# A nanobody against a plant E2 ubiquitin-conjugating enzyme

This site on an E2 ubiquitin-conjugating enzyme from flowering plants posed a problem of mixed chemistry. A helix presented leucines and methionines, the neighbouring strands mingled hydrophobic groups with charges of both signs, and the N-terminal segment was rich in glycine, alanine and proline. A binder had to bury the greasy surfaces without stranding the polar groups among them. Every structure and binding outcome here was computed, with nothing measured.

Target sequence: MARGENSESHGSGNVPAAPAAGAASASSGKQAPAAARGADGQSVVRRLQSELMALMMGGDPGVSAFPEGDNIFQWVGTIDGSAATAYEGTSYRLALAFPSDYPYKPPKVRFETPCFHPNVDNHGNICLDILQDKWSSAYDVRTILLSIQSLLGEPNNDSPLNTQAAALWANQEEFRKMVEKLYKPA

Starting nanobody: EVQLLESGGGLVQPGGSLRLSCAASGFTIRPVFMSWVRQAPGKGPEWVSGIIPKFGSTYYADSVKGRFTISRDNSKNTLYLQMNSLRAEDTAVYYCARRPFDPETRRLTKYYRGQGTLVTVSS

Residues are numbered sequentially along each chain, not by an antibody scheme. In the starting model, the binder's CDR2 and F33 covered the target helix, CDR3 reached across the strands, and framework residues V37, P45 and W47 gathered around target P16. Each new design was made from the best so far, called the working design.

## CDR3 and CDR2 around the target helix

The substitution P100→S in CDR3 was predicted to improve binding greatly. Neither proline nor serine made a persistent contact with the target, so the contacts did not explain the gain. Removing the proline ring may have let the loop adopt a more suitable backbone conformation. S100 was carried forward.

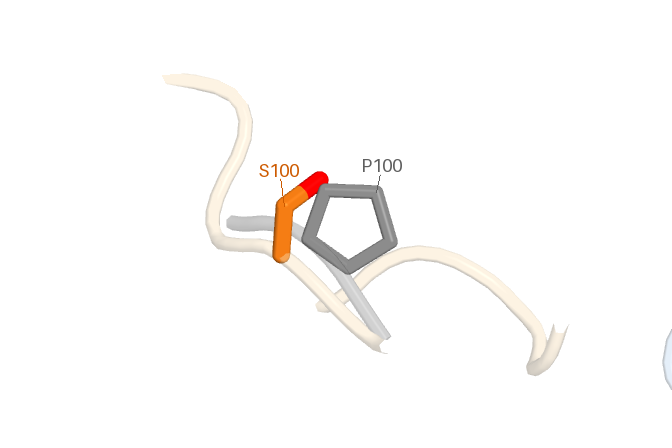
P100→S, with the old side chain gray and the new one orange; target residues are blue in close-ups, but none is near enough to appear here. Throughout, dashed lines are the polar contacts of just the one model drawn; the discussion ignores those that don't recur across predictions.

In CDR2, I52→Y was predicted to be strongly deleterious. Isoleucine had fitted against Q49, L52 and M53 of the target helix. Tyrosine kept only L52 and reached target F66, while the adjacent binder P53 lost target M56 and F66. The ring was probably too bulky for this space, and I52 stayed.

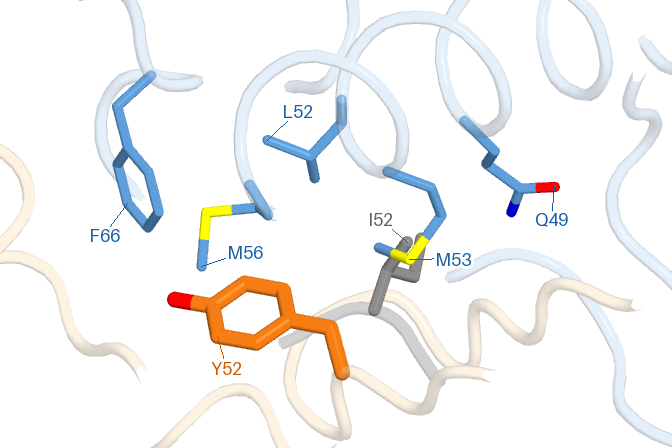
I52→Y with target Q49, L52, M53, M56 and F66.

Y111→L, in CDR3, was predicted to be beneficial and entered the working design. Leucine preserved the contact with target V15 but gave up tyrosine's hydrogen bonds to the backbone of target M56 and M57. Elsewhere, binder K54 gained a salt bridge to target D70, although some packing was lost. A smaller hydrophobic group apparently sufficed beside the valine.

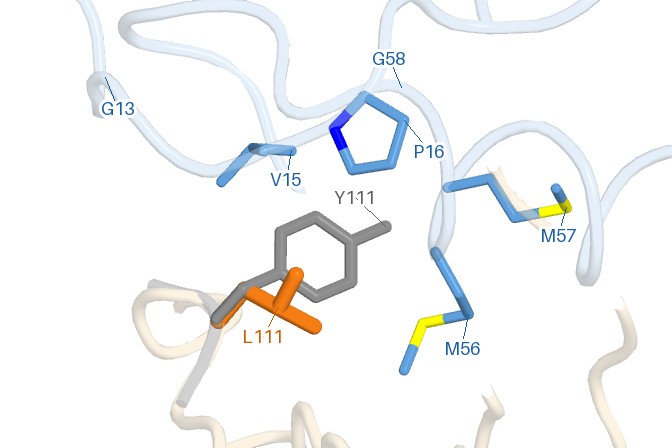
Y111→L with target V15, P16, M56, M57 and G58.

At the same position, L111→N was expected to hurt, and leucine was retained. Asparagine still touched target V15, and binder P45 and W47 now did too, so the contacts alone gave little explanation. The amide is close to leucine in size but costs more to strip of water, which may have made it a poorer partner for valine.

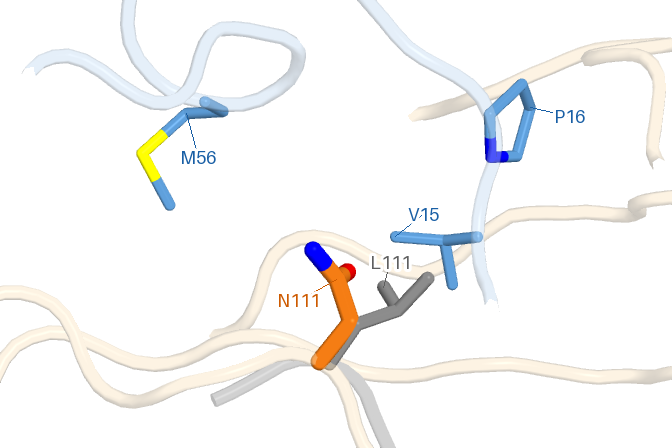
L111→N with target V15, P16 and M56.

The CDR2 substitution S57→N was predicted to impair binding. Serine had hydrogen-bonded to the backbone of target Q49 and rested against M53. Asparagine still bonded to Q49 but left M53, and binder F55 lost its own backbone hydrogen bond to Q49. The shorter side chain seemed to fit this close approach to the helix better, and it was kept.

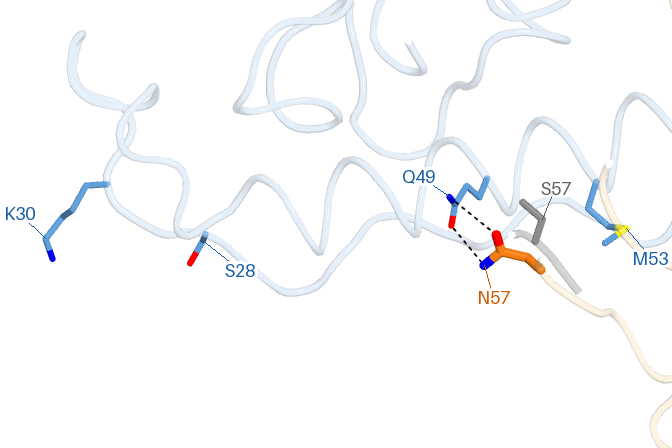
S57→N with target S28, K30, Q49 and M53.

## CDR3 on the target strands

The paired CDR3 substitutions R106→Y/K110→P were predicted to stabilize the complex, and both were adopted. Tyrosine preserved arginine's packing against target V76 and R93 and its backbone hydrogen bond to T78, while a hydrogen bond to R93 replaced the close approach of two positive charges. Proline met target H10, where lysine had had no lasting partner. The salt bridge from binder K54 to target D70 disappeared. This design alone could not apportion the benefit between its substitutions.

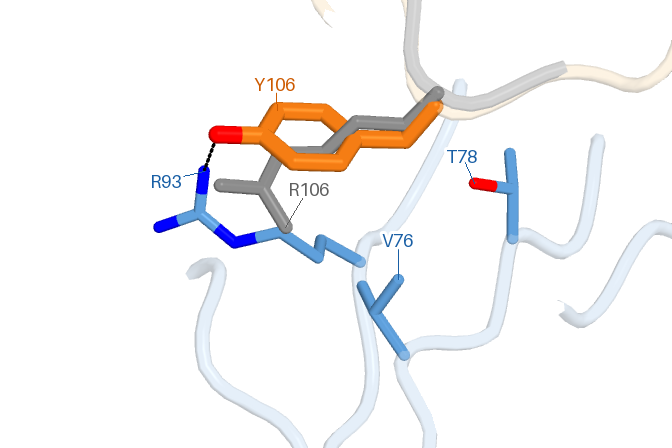
R106→Y with target V76, T78 and R93.

With Y106→I, the nanobody was much less likely to bind, by the model. Isoleucine lay against target V76, G77 and T78 and kept the backbone hydrogen bond, but lost all contact with R93. A short, branched side chain presumably could not span the distance from V76 to R93. Tyrosine remained.

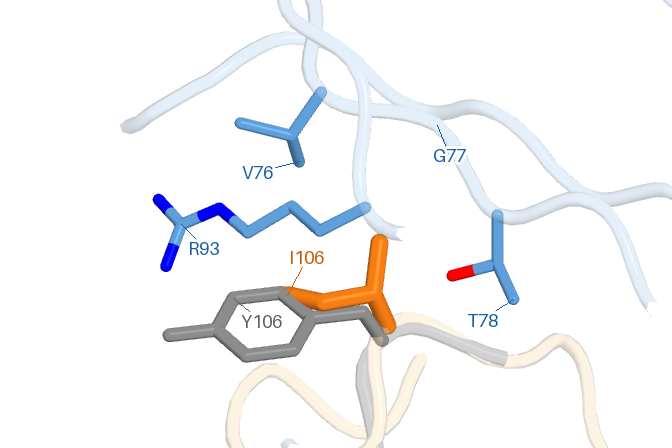
Y106→I with target V76, G77, T78 and R93.

## CDR2 between helix and loops

Y59→P was predicted to destabilize the complex severely and was discarded. Tyrosine had linked target P19 in the N-terminal segment with M53 and M57 on the helix, whereas proline reached only M53. The pose shifted, and binder P45 and W47 lost interactions with target P16. Both the missing ring and proline's backbone constraints could have contributed.

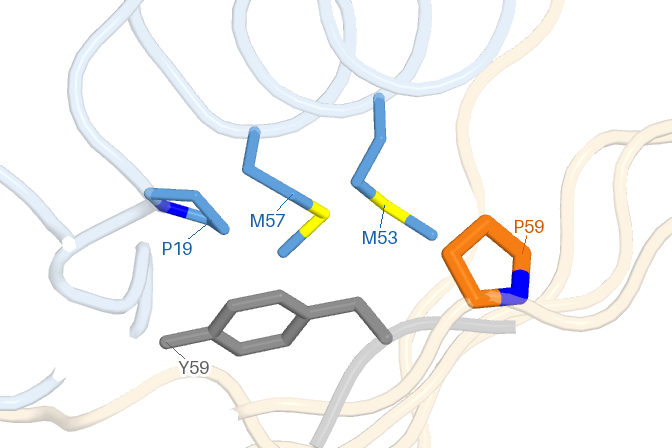
Y59→P with target P19, M53 and M57.

The design carrying K54→G was expected to hurt binding badly. Lysine had lain against target F66 and hydrogen-bonded to the backbone of G69; glycine made no lasting contact. The nanobody shifted, loosening the framework's hold on target P16. The long side chain probably helped position CDR2, and glycine may also have made the loop too flexible. K54 was kept.

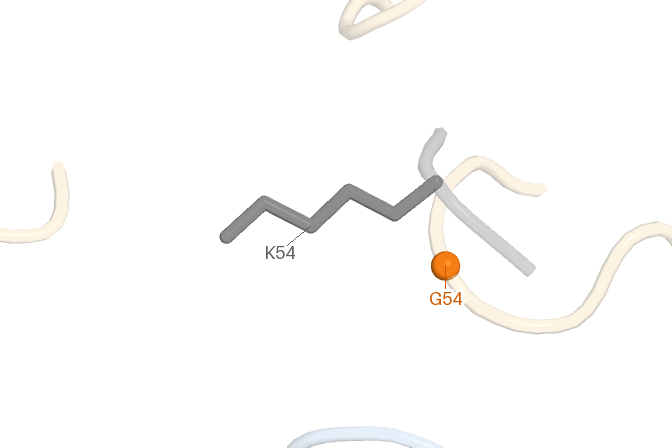
K54→G, with the old binder laid onto the new pose and no target residue near enough to draw.

## The surfaces around target D80 and D70

In CDR3, R107→S was predicted to impair binding sharply. Arginine had formed a salt bridge with target D80 and a hydrogen bond with S91, while serine merely grazed S64 and T78. Serine has neither the reach nor the charge to pair with that aspartate in the same way, a likely reason for the loss. The working design kept arginine.

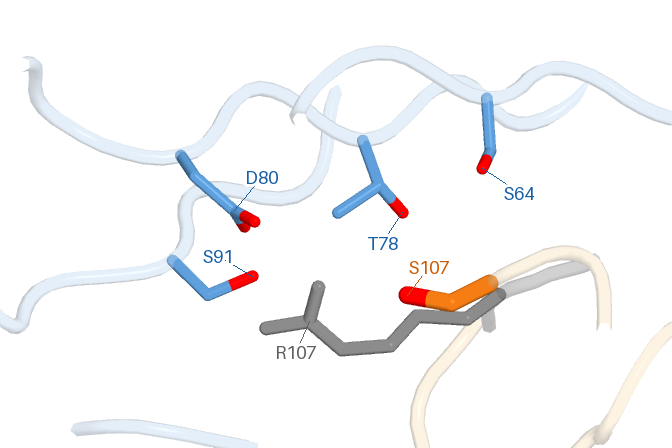
R107→S with target S64, T78, D80 and S91.

The combination F55→Y/R107→P was predicted to be highly deleterious and was set aside. The model could not place this nanobody reliably, so its new contacts could not be read. Before, binder F55 had nestled among target Q49, L52, P67, D70 and I72. An added hydroxyl might have been awkward there, and proline could not form the salt bridge to D80, but neither substitution could be singled out.

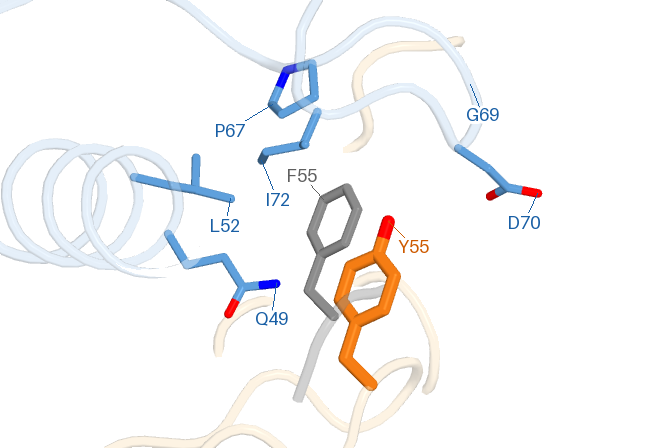
F55→Y, with the variant laid onto the earlier design's pose beside target Q49, L52, P67, G69, D70 and I72.

On its own, F55→S made the nanobody far less likely to bind, by the model. Serine hydrogen-bonded to target D70 but lost all the ring's packing, including that against L52, P67 and I72, and the binder took up a different pose. Phenylalanine, which stayed, appeared to anchor CDR2 between the helix and the adjoining loop.

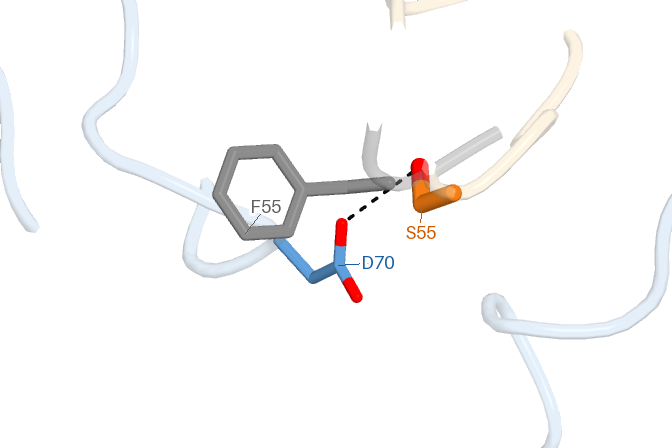
F55→S with target D70, the old binder laid onto the new pose.

## The base and face of CDR3, and neighbouring CDR2

Y112→S was predicted to be neutral and was not adopted. Although tyrosine had touched target H10 and G11 in the starting model, it had no persistent partner in the working design, and serine found none either. Binder W47 lost its hydrogen bond to the backbone of target P16 at no evident cost.

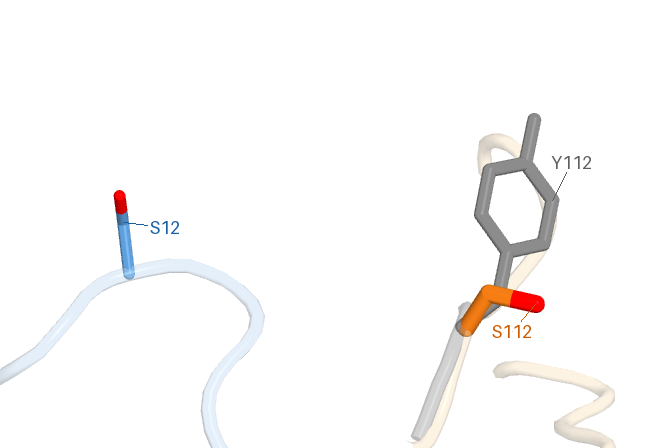
Y112→S with target S12.

The substitution Y106→Q was predicted to destabilize the complex markedly, leaving tyrosine in place. Glutamine kept the backbone hydrogen bond to target T78 and still leaned on R93, but lost the hydrogen bond to R93 and the contact with V76. Isoleucine had kept V76 and lost R93, so together they suggested that this side chain needed to cover both.

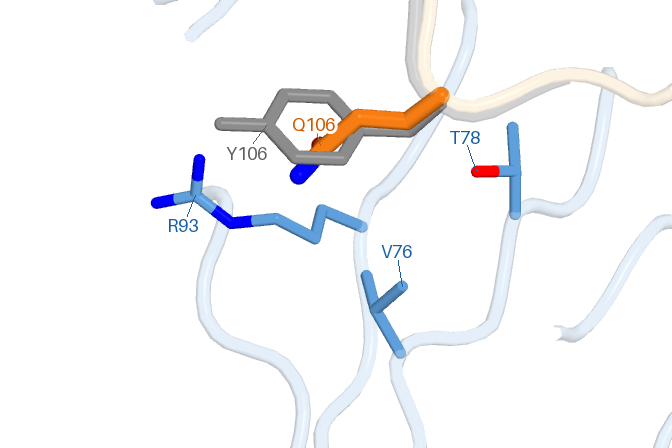
Y106→Q with target V76, T78 and R93.

Together, F101→I/Y112→H were expected to hurt considerably, and neither was kept. Phenylalanine had bridged target F66 and V76, while isoleucine met M56 and F66. The pose shifted, and binder I52 and P53 lost packing. Histidine, like tyrosine, had no regular contact. The tolerance of serine at 112 made position 101 the likelier cause, though no design isolated it.

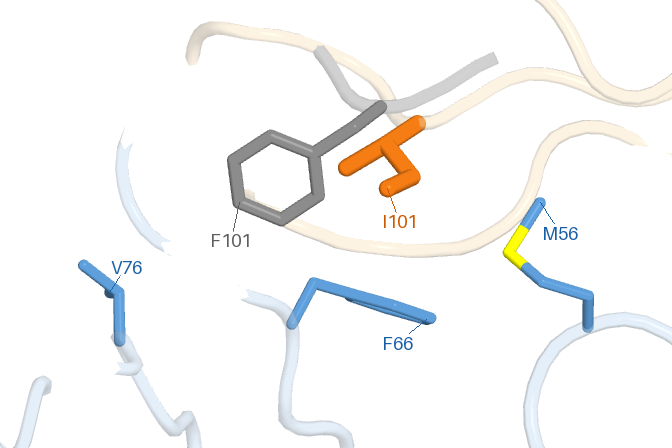
F101→I with target M56, F66 and V76.

Back in CDR2, I52→W was predicted to impair binding greatly and was rejected. Tryptophan held target L52 and M53 but lost Q49, and the nanobody shifted, taking its V37 and P45 off target P16. As with tyrosine, a large aromatic group seemed to exceed the room beside the helix.

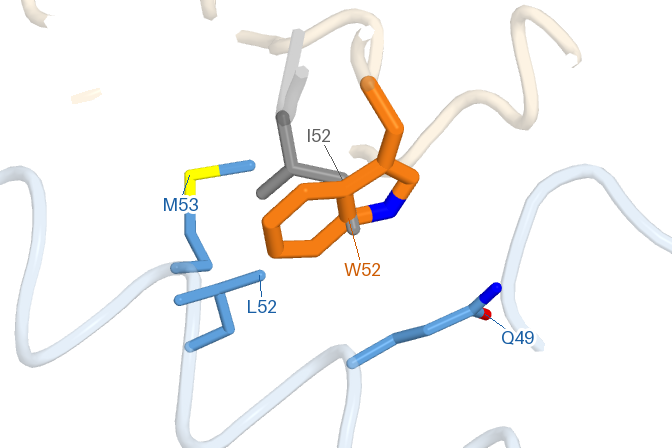
I52→W with target Q49, L52 and M53.

The reversion Y106→R was predicted to be neutral, so the working design was unchanged. Arginine covered target V76 and R93 and kept the backbone hydrogen bond to T78, despite bringing its positive charge close to R93. Spanning both residues therefore seemed more important than tyrosine's side-chain hydrogen bond. Because P110 was still present, the result also pointed to K110→P as the main source of the earlier paired gain.

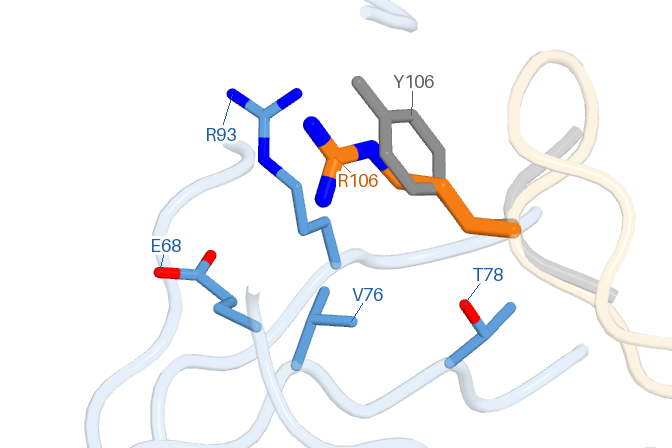
Y106→R with target E68, V76, T78 and R93.

## The interface as a whole

The best design carried P100→S/R106→Y/K110→P/Y111→L. By the model, it was far more likely to bind than the starting nanobody, and its interface was predicted with confidence.

Final sequence: EVQLLESGGGLVQPGGSLRLSCAASGFTIRPVFMSWVRQAPGKGPEWVSGIIPKFGSTYYADSVKGRFTISRDNSKNTLYLQMNSLRAEDTAVYYCARRSFDPETYRLTPLYRGQGTLVTVSS

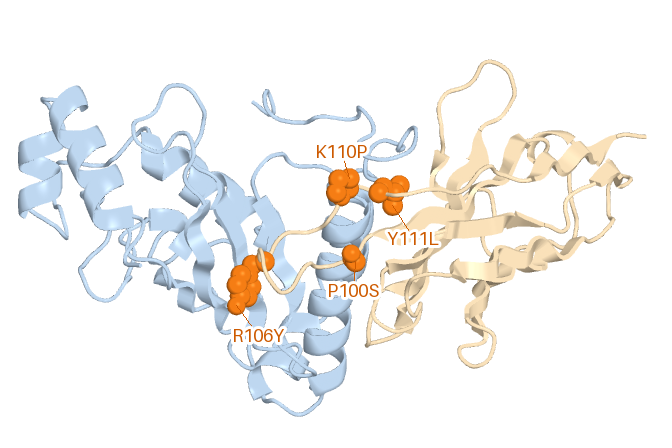
The final complex, with the target pale blue, the binder pale orange and the side chains that differ from the start as orange spheres.

Around the target helix, the predictions favored a binder with closely fitted side chains: compact, hydrophobic I52, aromatic F55 and Y59, a small serine at 57, and K54 reaching target F66 and G69. Binder F33, W47, R99 and L108 also contributed contacts but were never varied. On the strands, they favored arginine at 107 for target D80, tyrosine or arginine at 106 to span V76 and R93, and probably phenylalanine at 101.

Elsewhere in CDR3, the preferences were serine at 100, leucine at 111 against target V15 and, by inference, proline at 110, while 112 tolerated serine. The predictions argued against large aromatics at 52, asparagine at 57 or 111, proline at 59, isoleucine or glutamine at 106, and cutting back the side chains at 54, 55 or 107.